The target was the protein UXT homolog.

Target sequence: MEEDRLKQEKVQRFEEFVDRRLKPDLVNAIAQRDKVFEQQKVFSDLKRNIENLQKNGVSSLRTMVNLGSEVYTQADVPDTRHIFVDVGLGFHLEFTWSEALEFISLREARLSRQIEEYTHLIAQIKAQIKLVCEGIRELLQLPAE

Starting minibinder sequence: LIAALRRAAPHFSPRFREKLERLVSGSRAFKARLAARADDDDEDDDADADDDDDDPDDDDDEVLDPMIAPVTENMDFFAYFMAELMSVS

Computed backbone of the complex, before any changes:
């Protein structure tokens, strides 16, 4: 009698843990990974655009173009083989096309690692939710699976 | 964290206990990998990583990756609630 009541209280607490902590954490982790993925797509598109400019021999550009969240080409630059990159703290660096592609590749690699890290966290939270549900089933003496 | 979970384990099936141990071990390995990456991937040493964490963890490394805090928080809350679930008095 008292043991069954204690089990029901524990079940309720675990259901609250899943609903109020684990599920919101899962949704947030997925959202954060999606943000990183969108950032990586921006850099991938930027890389393609720079490669196209390089391939077509573009050497002069009259407009300032936002080539991504951290890369700009100045309007009316006589030599478009150099672009400006925001490296943080308000600093911008002038890069050749080759240097810009290398910088973008390093950023893509870092973002890819962040995506992998969030993917692992997501899998971890999913496994936690599954395990809590299995624990609830054992407390209620339901068959596994 | 593991000690609390081992204390609680006798009331659950061996299969459940194995899954719990595996999950905790994987989470710990993940956290350790993040810490190792932070050491290798320190872009400019002064990444304004505020190093005044007054509660150093279980004598692990001292460098904190931005992902370590979310992972550690998830591990701590999970272990705390699982220990409470599995406890008996």
């Amino acid at each position: 009698m008292e043991e069954d009541r204690l089990k029901q209280e524990k079940v309720q607490r675990f259901e609250e843990f899943v609903d109020r902590r684990l599920k919101p954490d899962l949704v947030n982790a997925i959202a954060q990974r999606d943000k990183v993925f969108e950032q990586q797509k921006v850099f991938s598109d930027l890389k393609r655009n720079i490669e196209n400019l390089q391939k077509n021999g573009v050497s002069s550009l009259r407009t300032m173009v936002n080539l991504g969240s951290e890369v700009y080409t100045q309007a009316d630059v006589p030599d478009t083989r150099h672009i400006f990159v925001d490296v943080g703290l308000g600093f911008h660096l002038e890069f050749t096309w080759s240097e810009a592609l290398e910088f973008i590749s390093l950023r893509e690699a870092r973002l890819s690692r962040q995506i992998e890290e969030y993917t692992h966290l997501i899998a971890q939270i999913k496994a936690q939710i599954k395990l809590v549900c299995e624990g609830i089933r054992e407390l209620l003496q339901l068959p596994a699976e | 964290l593991i000690a609390a979970l081992r204390r609680a384990a006798p009331h659950f099936s061996p299969r459940f206990r194995e899954k719990l141990e595996r999950l905790v071990s994987g989470s710990r390995a993940f956290k350790a990998r993040l810490a190792a990456r932070a050491d290798d991937d320190d872009e400019d040493d002064d990444a304004d990583a505020d190093d005044d964490d007054d509660d150093p963890d279980d004598d692990d490394d001292e460098v904190l990756d931005p992902m370590i805090a979310p992972v550690t928080e998830n591990m701590d809350f999970f272990a705390y609630f699982m220990a409470e679930l599995m406890s008996v008095s």

All structures and binding effects here were predicted by a model, and experiments might show otherwise.

## Variant 1: F78M

The starting design served as the first reference. In its third helix, F78M replaced a phenylalanine that lay against target Phe17, Gln128 and Leu131.

Computed binding went down sharply, and the substitution was dropped. The variant could not be placed reliably on the target, so its contacts were unknown. Methionine is hydrophobic but narrow and flexible, and it probably could not bridge these residues as the flat ring had.

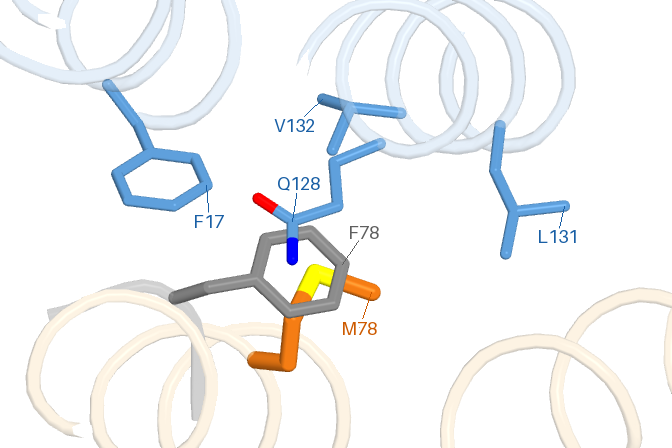
F78M is shown with the old side chain in gray, the new one in orange, and target Phe17, Gln128, Leu131 and Val132 in blue. The close-ups each come from a single predicted structure, whose polar contacts are dashed; a bond that most other predictions lack is treated as absent in the text.

## Variant 2: L85D

Binder Leu85, near the end of helix 3, touched target Lys10 and Phe14 and made a backbone hydrogen bond to Lys10. L85D put a short acidic side chain there.

The change was predicted to destabilize the complex severely, and the reference kept its leucine. No dependable binding arrangement emerged. Aspartate may have been too short to cover target Phe14 or pair well with nearby basic residues, and it also tends to weaken helices.

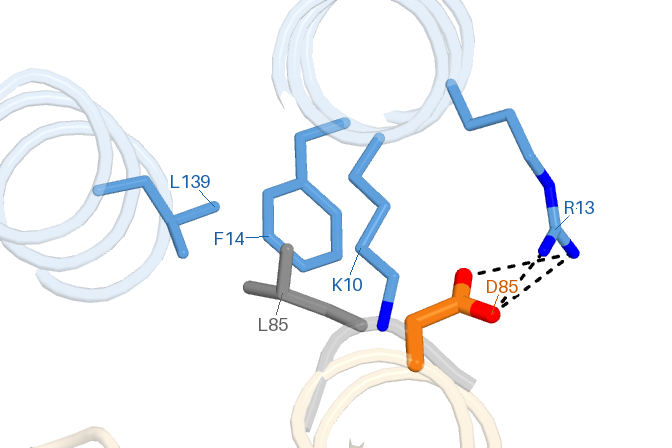
The L85D site is shown with target Lys10, Arg13, Phe14 and Leu139.

## Variant 3: L34N

L34N introduced a small polar amide into binder helix 2, where Leu34 had rested against target Glu117.

A large fall in computed binding ruled this variant out, and its position on the target was uncertain. Although glutamate ends in a charge, its carbon stem offers a nonpolar surface. Leucine plausibly covered that stem, and supported its own helix, better than asparagine could.

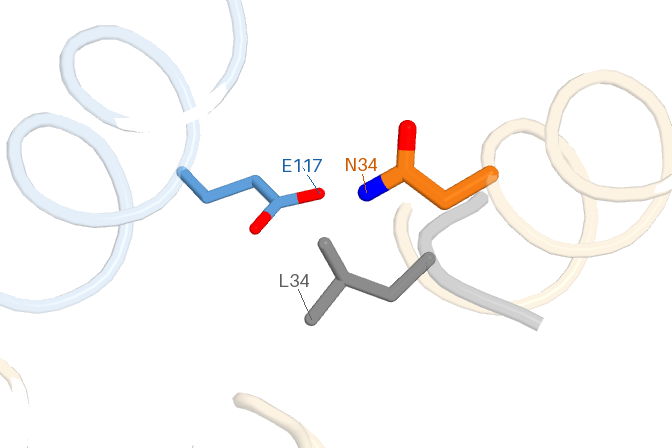
L34N appears beside target Glu117.

## Variant 4: F81L

In binder helix 3, Phe81 met the ring of target Phe17. F81L exchanged it for a smaller, nonaromatic hydrophobic residue.

Computed binding went far down, so Phe81 stayed. With no trustworthy model of this complex, the cause could only be inferred: leucine may have lacked the reach and flat face needed against the target ring.

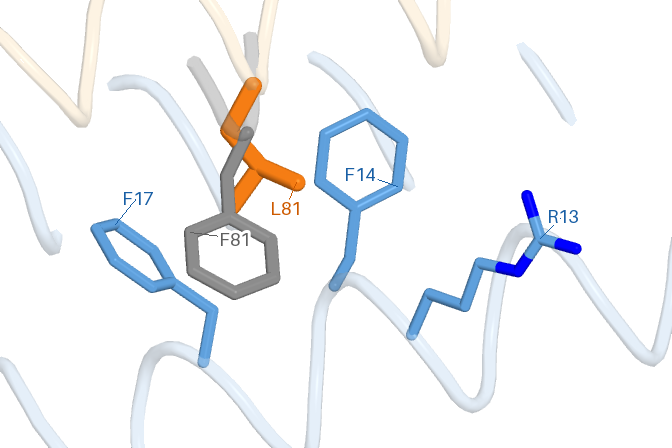
Target Arg13, Phe14 and Phe17 are drawn around F81L.

## Variant 5: F16T

Binder Phe16, in helix 2, lay across target Leu131, Glu134, Gly135 and Glu138. F16T replaced it with a small, branched, polar residue.

The substitution was predicted to destabilize the complex greatly and was not kept. The model found no convincing placement for the binder. Glycine has no side chain, so target Gly135 likely left a hollow on the helix surface that a ring could fill and threonine could not.

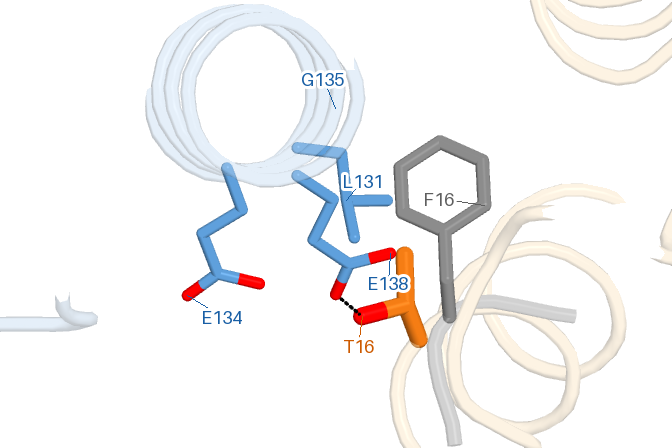
F16T is shown against target Leu131, Glu134, Gly135 and Glu138.

## Variant 6: F30I

F30I put a branched aliphatic side chain into binder helix 2, where Phe30 had contacted target Glu117, His120 and Leu121.

The reference stood, as computed binding dropped steeply. The new contacts could not be read with confidence. Isoleucine carries its bulk close to the backbone and probably could not span the same patch, suggesting that hydrophobicity alone was insufficient here.

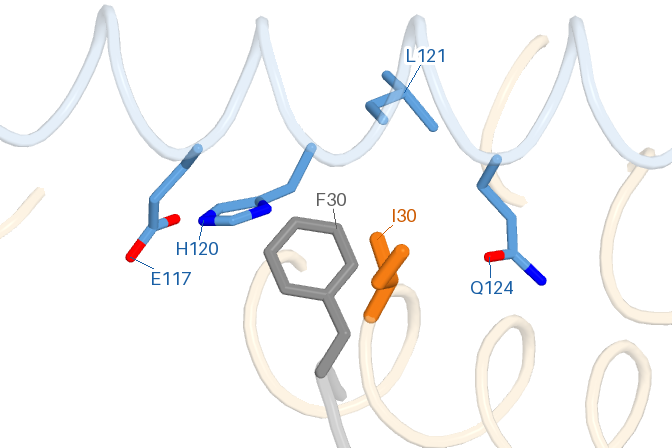
The view of F30I includes target Glu117, His120, Leu121 and Gln124.

## Variant 7: R37K

Arg37, in binder helix 2, formed salt bridges with target Glu116 and Glu117. R37K exchanged its guanidinium group for the amine of lysine, which is also positive.

Strong destabilization of the complex was predicted, and arginine was retained. No reliable bound structure was obtained. Arginine's longer reach and broad hydrogen-bonding tip may have suited the adjacent glutamates in a way that charge alone could not reproduce.

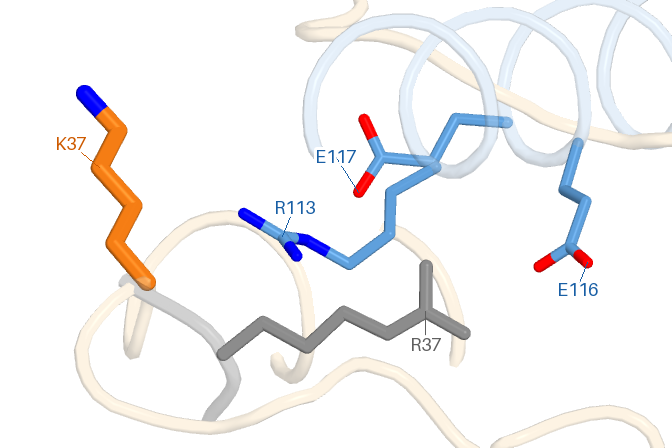
R37K is drawn with target Arg113, Glu116 and Glu117.

## Variant 8: S13H

Binder Ser13, in the loop before helix 2, hydrogen-bonded to target Glu138 through both backbone and side chain. S13H replaced its hydroxyl with an imidazole ring.

Computed binding went down by a wide margin, and the variant was set aside. How it would sit on the target remained unresolved. Serine's small size probably let the glutamate approach the loop backbone, an arrangement that histidine could have crowded.

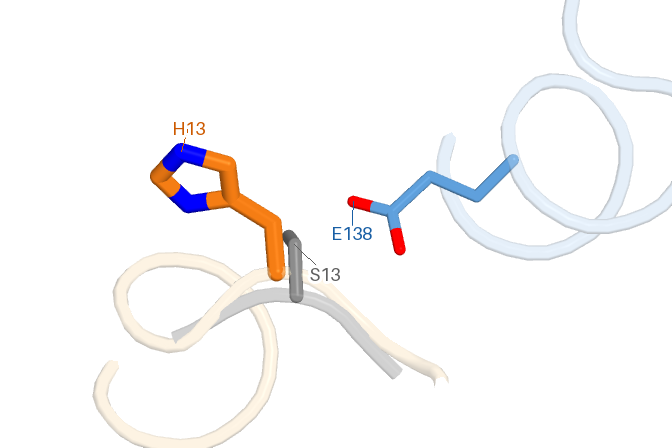
S13H is shown next to target Glu138.

## Variant 9: L34R

L34R placed a long, positive side chain in binder helix 2, at the leucine that leaned on target Glu117.

This was predicted to destabilize the complex heavily, so Leu34 remained. Arg34 only grazed Glu117 and formed no salt bridge with it. Binder Arg37 lost its bridge to target Glu117, binder Asp41 lost its bridge to target Arg113, and binder Phe30 came off target Leu121. Binder Val71, Met75 and Phe78 gained contact with target Leu121, Gln124 and Val132, respectively, which evidently did not compensate.

Another arginine so near binder Arg37 may have disturbed the existing charge pairs. Together with L34N, the result suggested a preference for a compact nonpolar residue here.

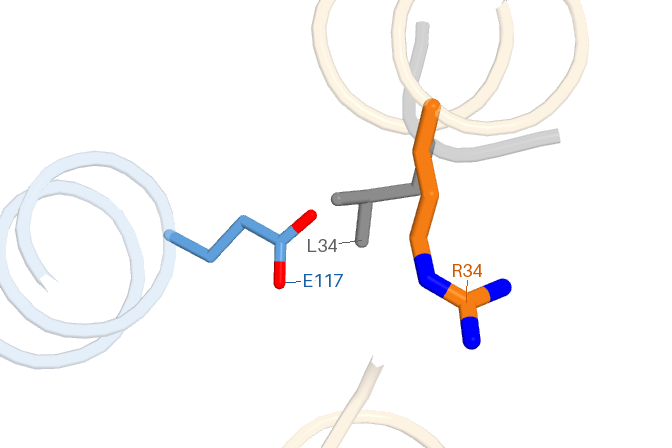
The close-up shows L34R and target Glu117.

## Variant 10: M82G

Met82, in binder helix 3, touched target Phe14. M82G removed the side chain entirely.

Computed binding fell a long way, and the substitution was discarded. The variant had no well-defined placement. Either the lost contact or glycine's tendency to loosen a helix could have been responsible, and this variant did not separate the two.

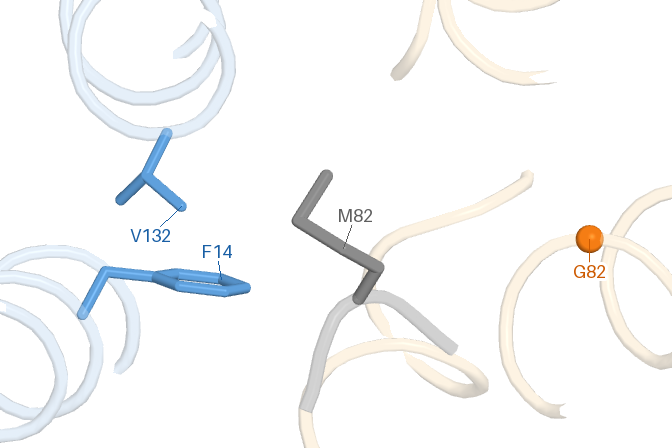
The M82G variant is overlaid on the reference's bound position, with target Phe14 and Val132 drawn.

## Variant 11: F78R

F78R brought a positive charge to binder helix 3, where Phe78 sat among target Phe17, Gln128 and Leu131.

The complex was predicted to be far less stable, leaving the reference unchanged. No credible contacts could be assigned to the arginine. Burying a charge in this largely nonpolar patch was probably costly, though the similar result with methionine pointed to loss of the aromatic ring as the shared cause.

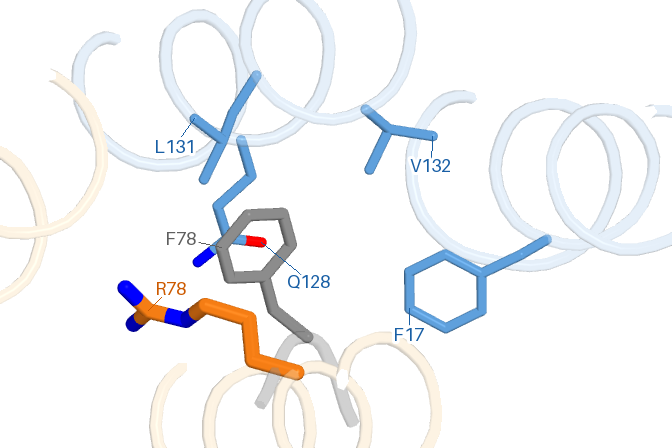
F78R appears among target Phe17, Gln128, Leu131 and Val132.

## Variant 12: M75Q

Binder Met75, in helix 3, made only glancing contact with target Gln124. M75Q substituted a polar side chain of similar length.

Computed binding went down, though less drastically than in the preceding variants, and methionine was kept. Gln75 lay against target Leu121 and hydrogen-bonded to target Gln128, while the binder shifted and its Asn74 lost its own bond to Gln128. Binder Met67 left target Glu117 and picked up target Gln32, and binder Ile68 and Val71 reached target Tyr118 and Leu121, respectively.

The new hydrogen bond thus appeared to displace an existing one, and the shifted fit may have been poorer despite its added contacts.

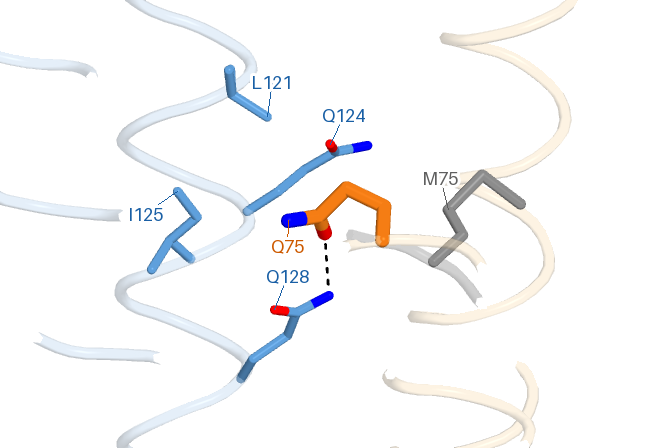
M75Q is shown with target Leu121, Gln124, Ile125 and Gln128.

## Variant 13: S27H

Ser27, in binder helix 2, made a hydrogen bond to target Gln124. S27H introduced a larger polar side chain.

A major loss of computed binding followed, and Ser27 was retained. The modelled complex was too uncertain to interpret. Histidine can also form hydrogen bonds, but its ring may not have fitted where the two helices ran close together.

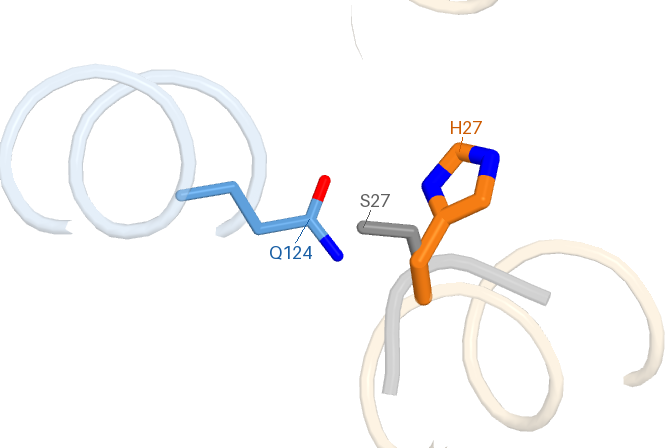
Target Gln124 is drawn alongside S27H.

## Variant 14: M67I

Early in binder helix 3, Met67 contacted target Glu117, Tyr118 and Leu121. M67I made this hydrophobic side chain shorter and branched.

Computed binding went up, and the variant became the new reference. Ile67 stayed against Glu117 and Tyr118, while contact with target Leu121 passed to binder Val71 in this model. The less flexible isoleucine may have seated this end of the helix more snugly. The Val71 contact alone was an unlikely explanation, since it had also appeared with L34R and M75Q.

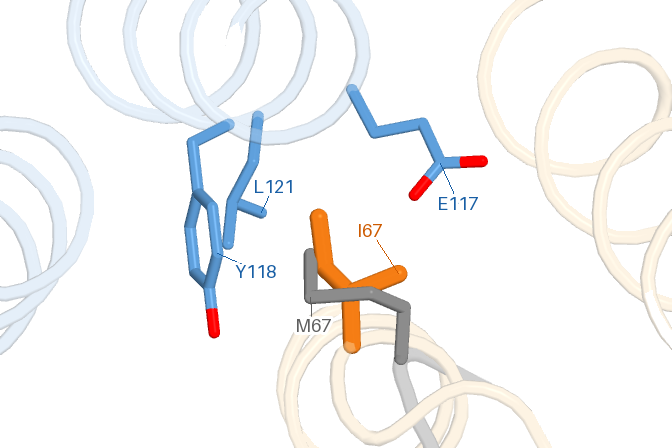
M67I is shown beside target Glu117, Tyr118 and Leu121.

## Variant 15: L85E

In the reference carrying M67I, binder Leu85 lay against target Arg13 and Phe14 and made a backbone hydrogen bond to target Lys10. L85E placed a glutamate at this helix 3 position.

The substitution was predicted to stabilize the complex and was carried forward with M67I. Glu85 preserved those contacts and added salt bridges to Lys10 and Arg13. Binder Glu84 gave up its own bridge to target Arg13, while binder His11 gained contact with target Leu139 and binder Phe81 with target Arg13.

Glutamate is one methylene longer than aspartate and more at home in a helix. That probably let its stem stand in for leucine while its charge reached the basic residues. The comparison with L85D was imperfect, however, because that variant lacked M67I.

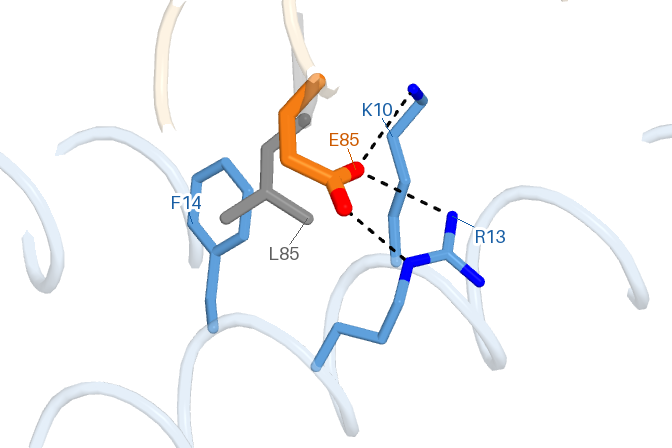
The view of L85E includes target Lys10, Arg13 and Phe14.

## Variant 16: F30Q

In the reference carrying M67I/L85E, Phe30 of binder helix 2 touched target Glu117, His120, Leu121 and Gln124. F30Q swapped the ring for a flexible amide side chain.

Computed binding went down substantially, and the substitution was rejected. Gln30 hydrogen-bonded to the backbone and side chain of Glu117, and both touched and hydrogen-bonded to His120, but it no longer reached Leu121 or Gln124. Farther away, binder His11 lost contact with target Leu139, and binder Glu73 lost its salt bridge to target Arg21.

The new hydrogen bonds, which had to compete with water, apparently did not repay the lost packing. As with F30I, the breadth of the ring seemed to matter.

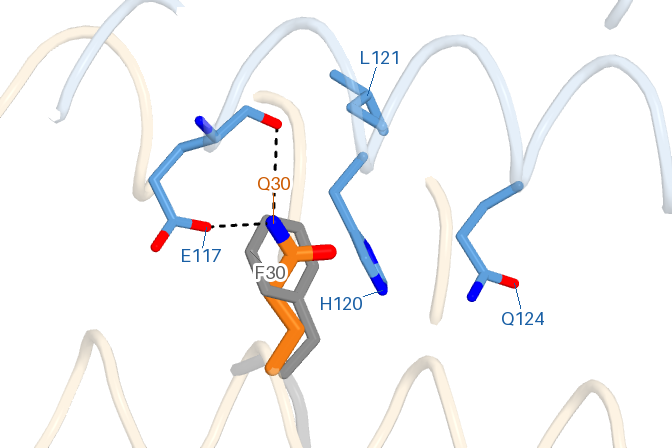
F30Q is drawn with target Glu117, His120, Leu121 and Gln124.

## The final design and the target's preferences

The best design overall was M67I/L85E, with computed binding far above that of the starting design and a confidently predicted interface.

Final minibinder sequence: LIAALRRAAPHFSPRFREKLERLVSGSRAFKARLAARADDDDEDDDADADDDDDDPDDDDDEVLDPIIAPVTENMDFFAYFMAEEMSVS

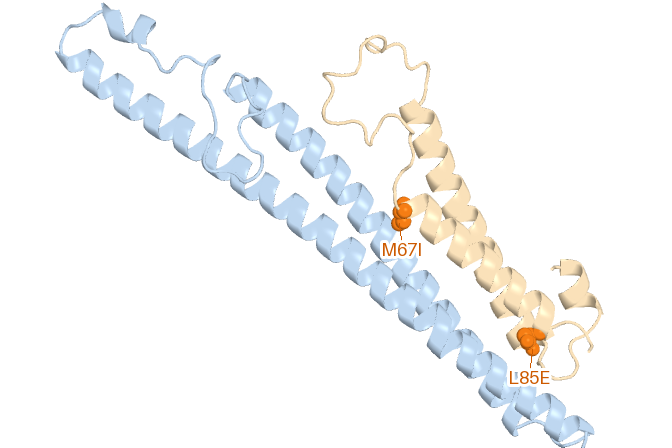
The whole final complex is shown with the target in pale blue, the binder in pale orange, and the M67I/L85E side chains as orange spheres.

The predictions favored an aromatic core on the binder's contact face: Phe16 over target Gly135 and Leu131, Phe30 against target His120 and Leu121, and Phe78 and Phe81 around target Phe17. Every replacement tried at these positions greatly lowered computed binding, even the hydrophobic ones, although other aromatic residues were not tested. Binder Phe12, Leu20, Leu23 and Phe77 also lined the modelled interface but were never varied.

Around that core, the predictions favored compact nonpolar side chains at binder positions 34 and 67, namely leucine and isoleucine beside target Glu117. They preferred small hydrogen-bonding serines at positions 13 and 27, facing target Glu138 and Gln124. Charged residues did best when they had enough reach, with arginine at 37 for target Glu117 and glutamate at 85 for target Lys10 and Arg13. Methionine was preferred to glutamine at 75 and to glycine at 82, though neither methionine was a clear contact in the final model.

On this evidence, the changes to avoid were removing the core rings, replacing those serines with a bulky residue, making position 34 polar or charged, and using a shorter residue of the same charge at 37 or 85. New polar contacts raised computed binding where the existing packing survived, and accompanied a fall where they displaced it.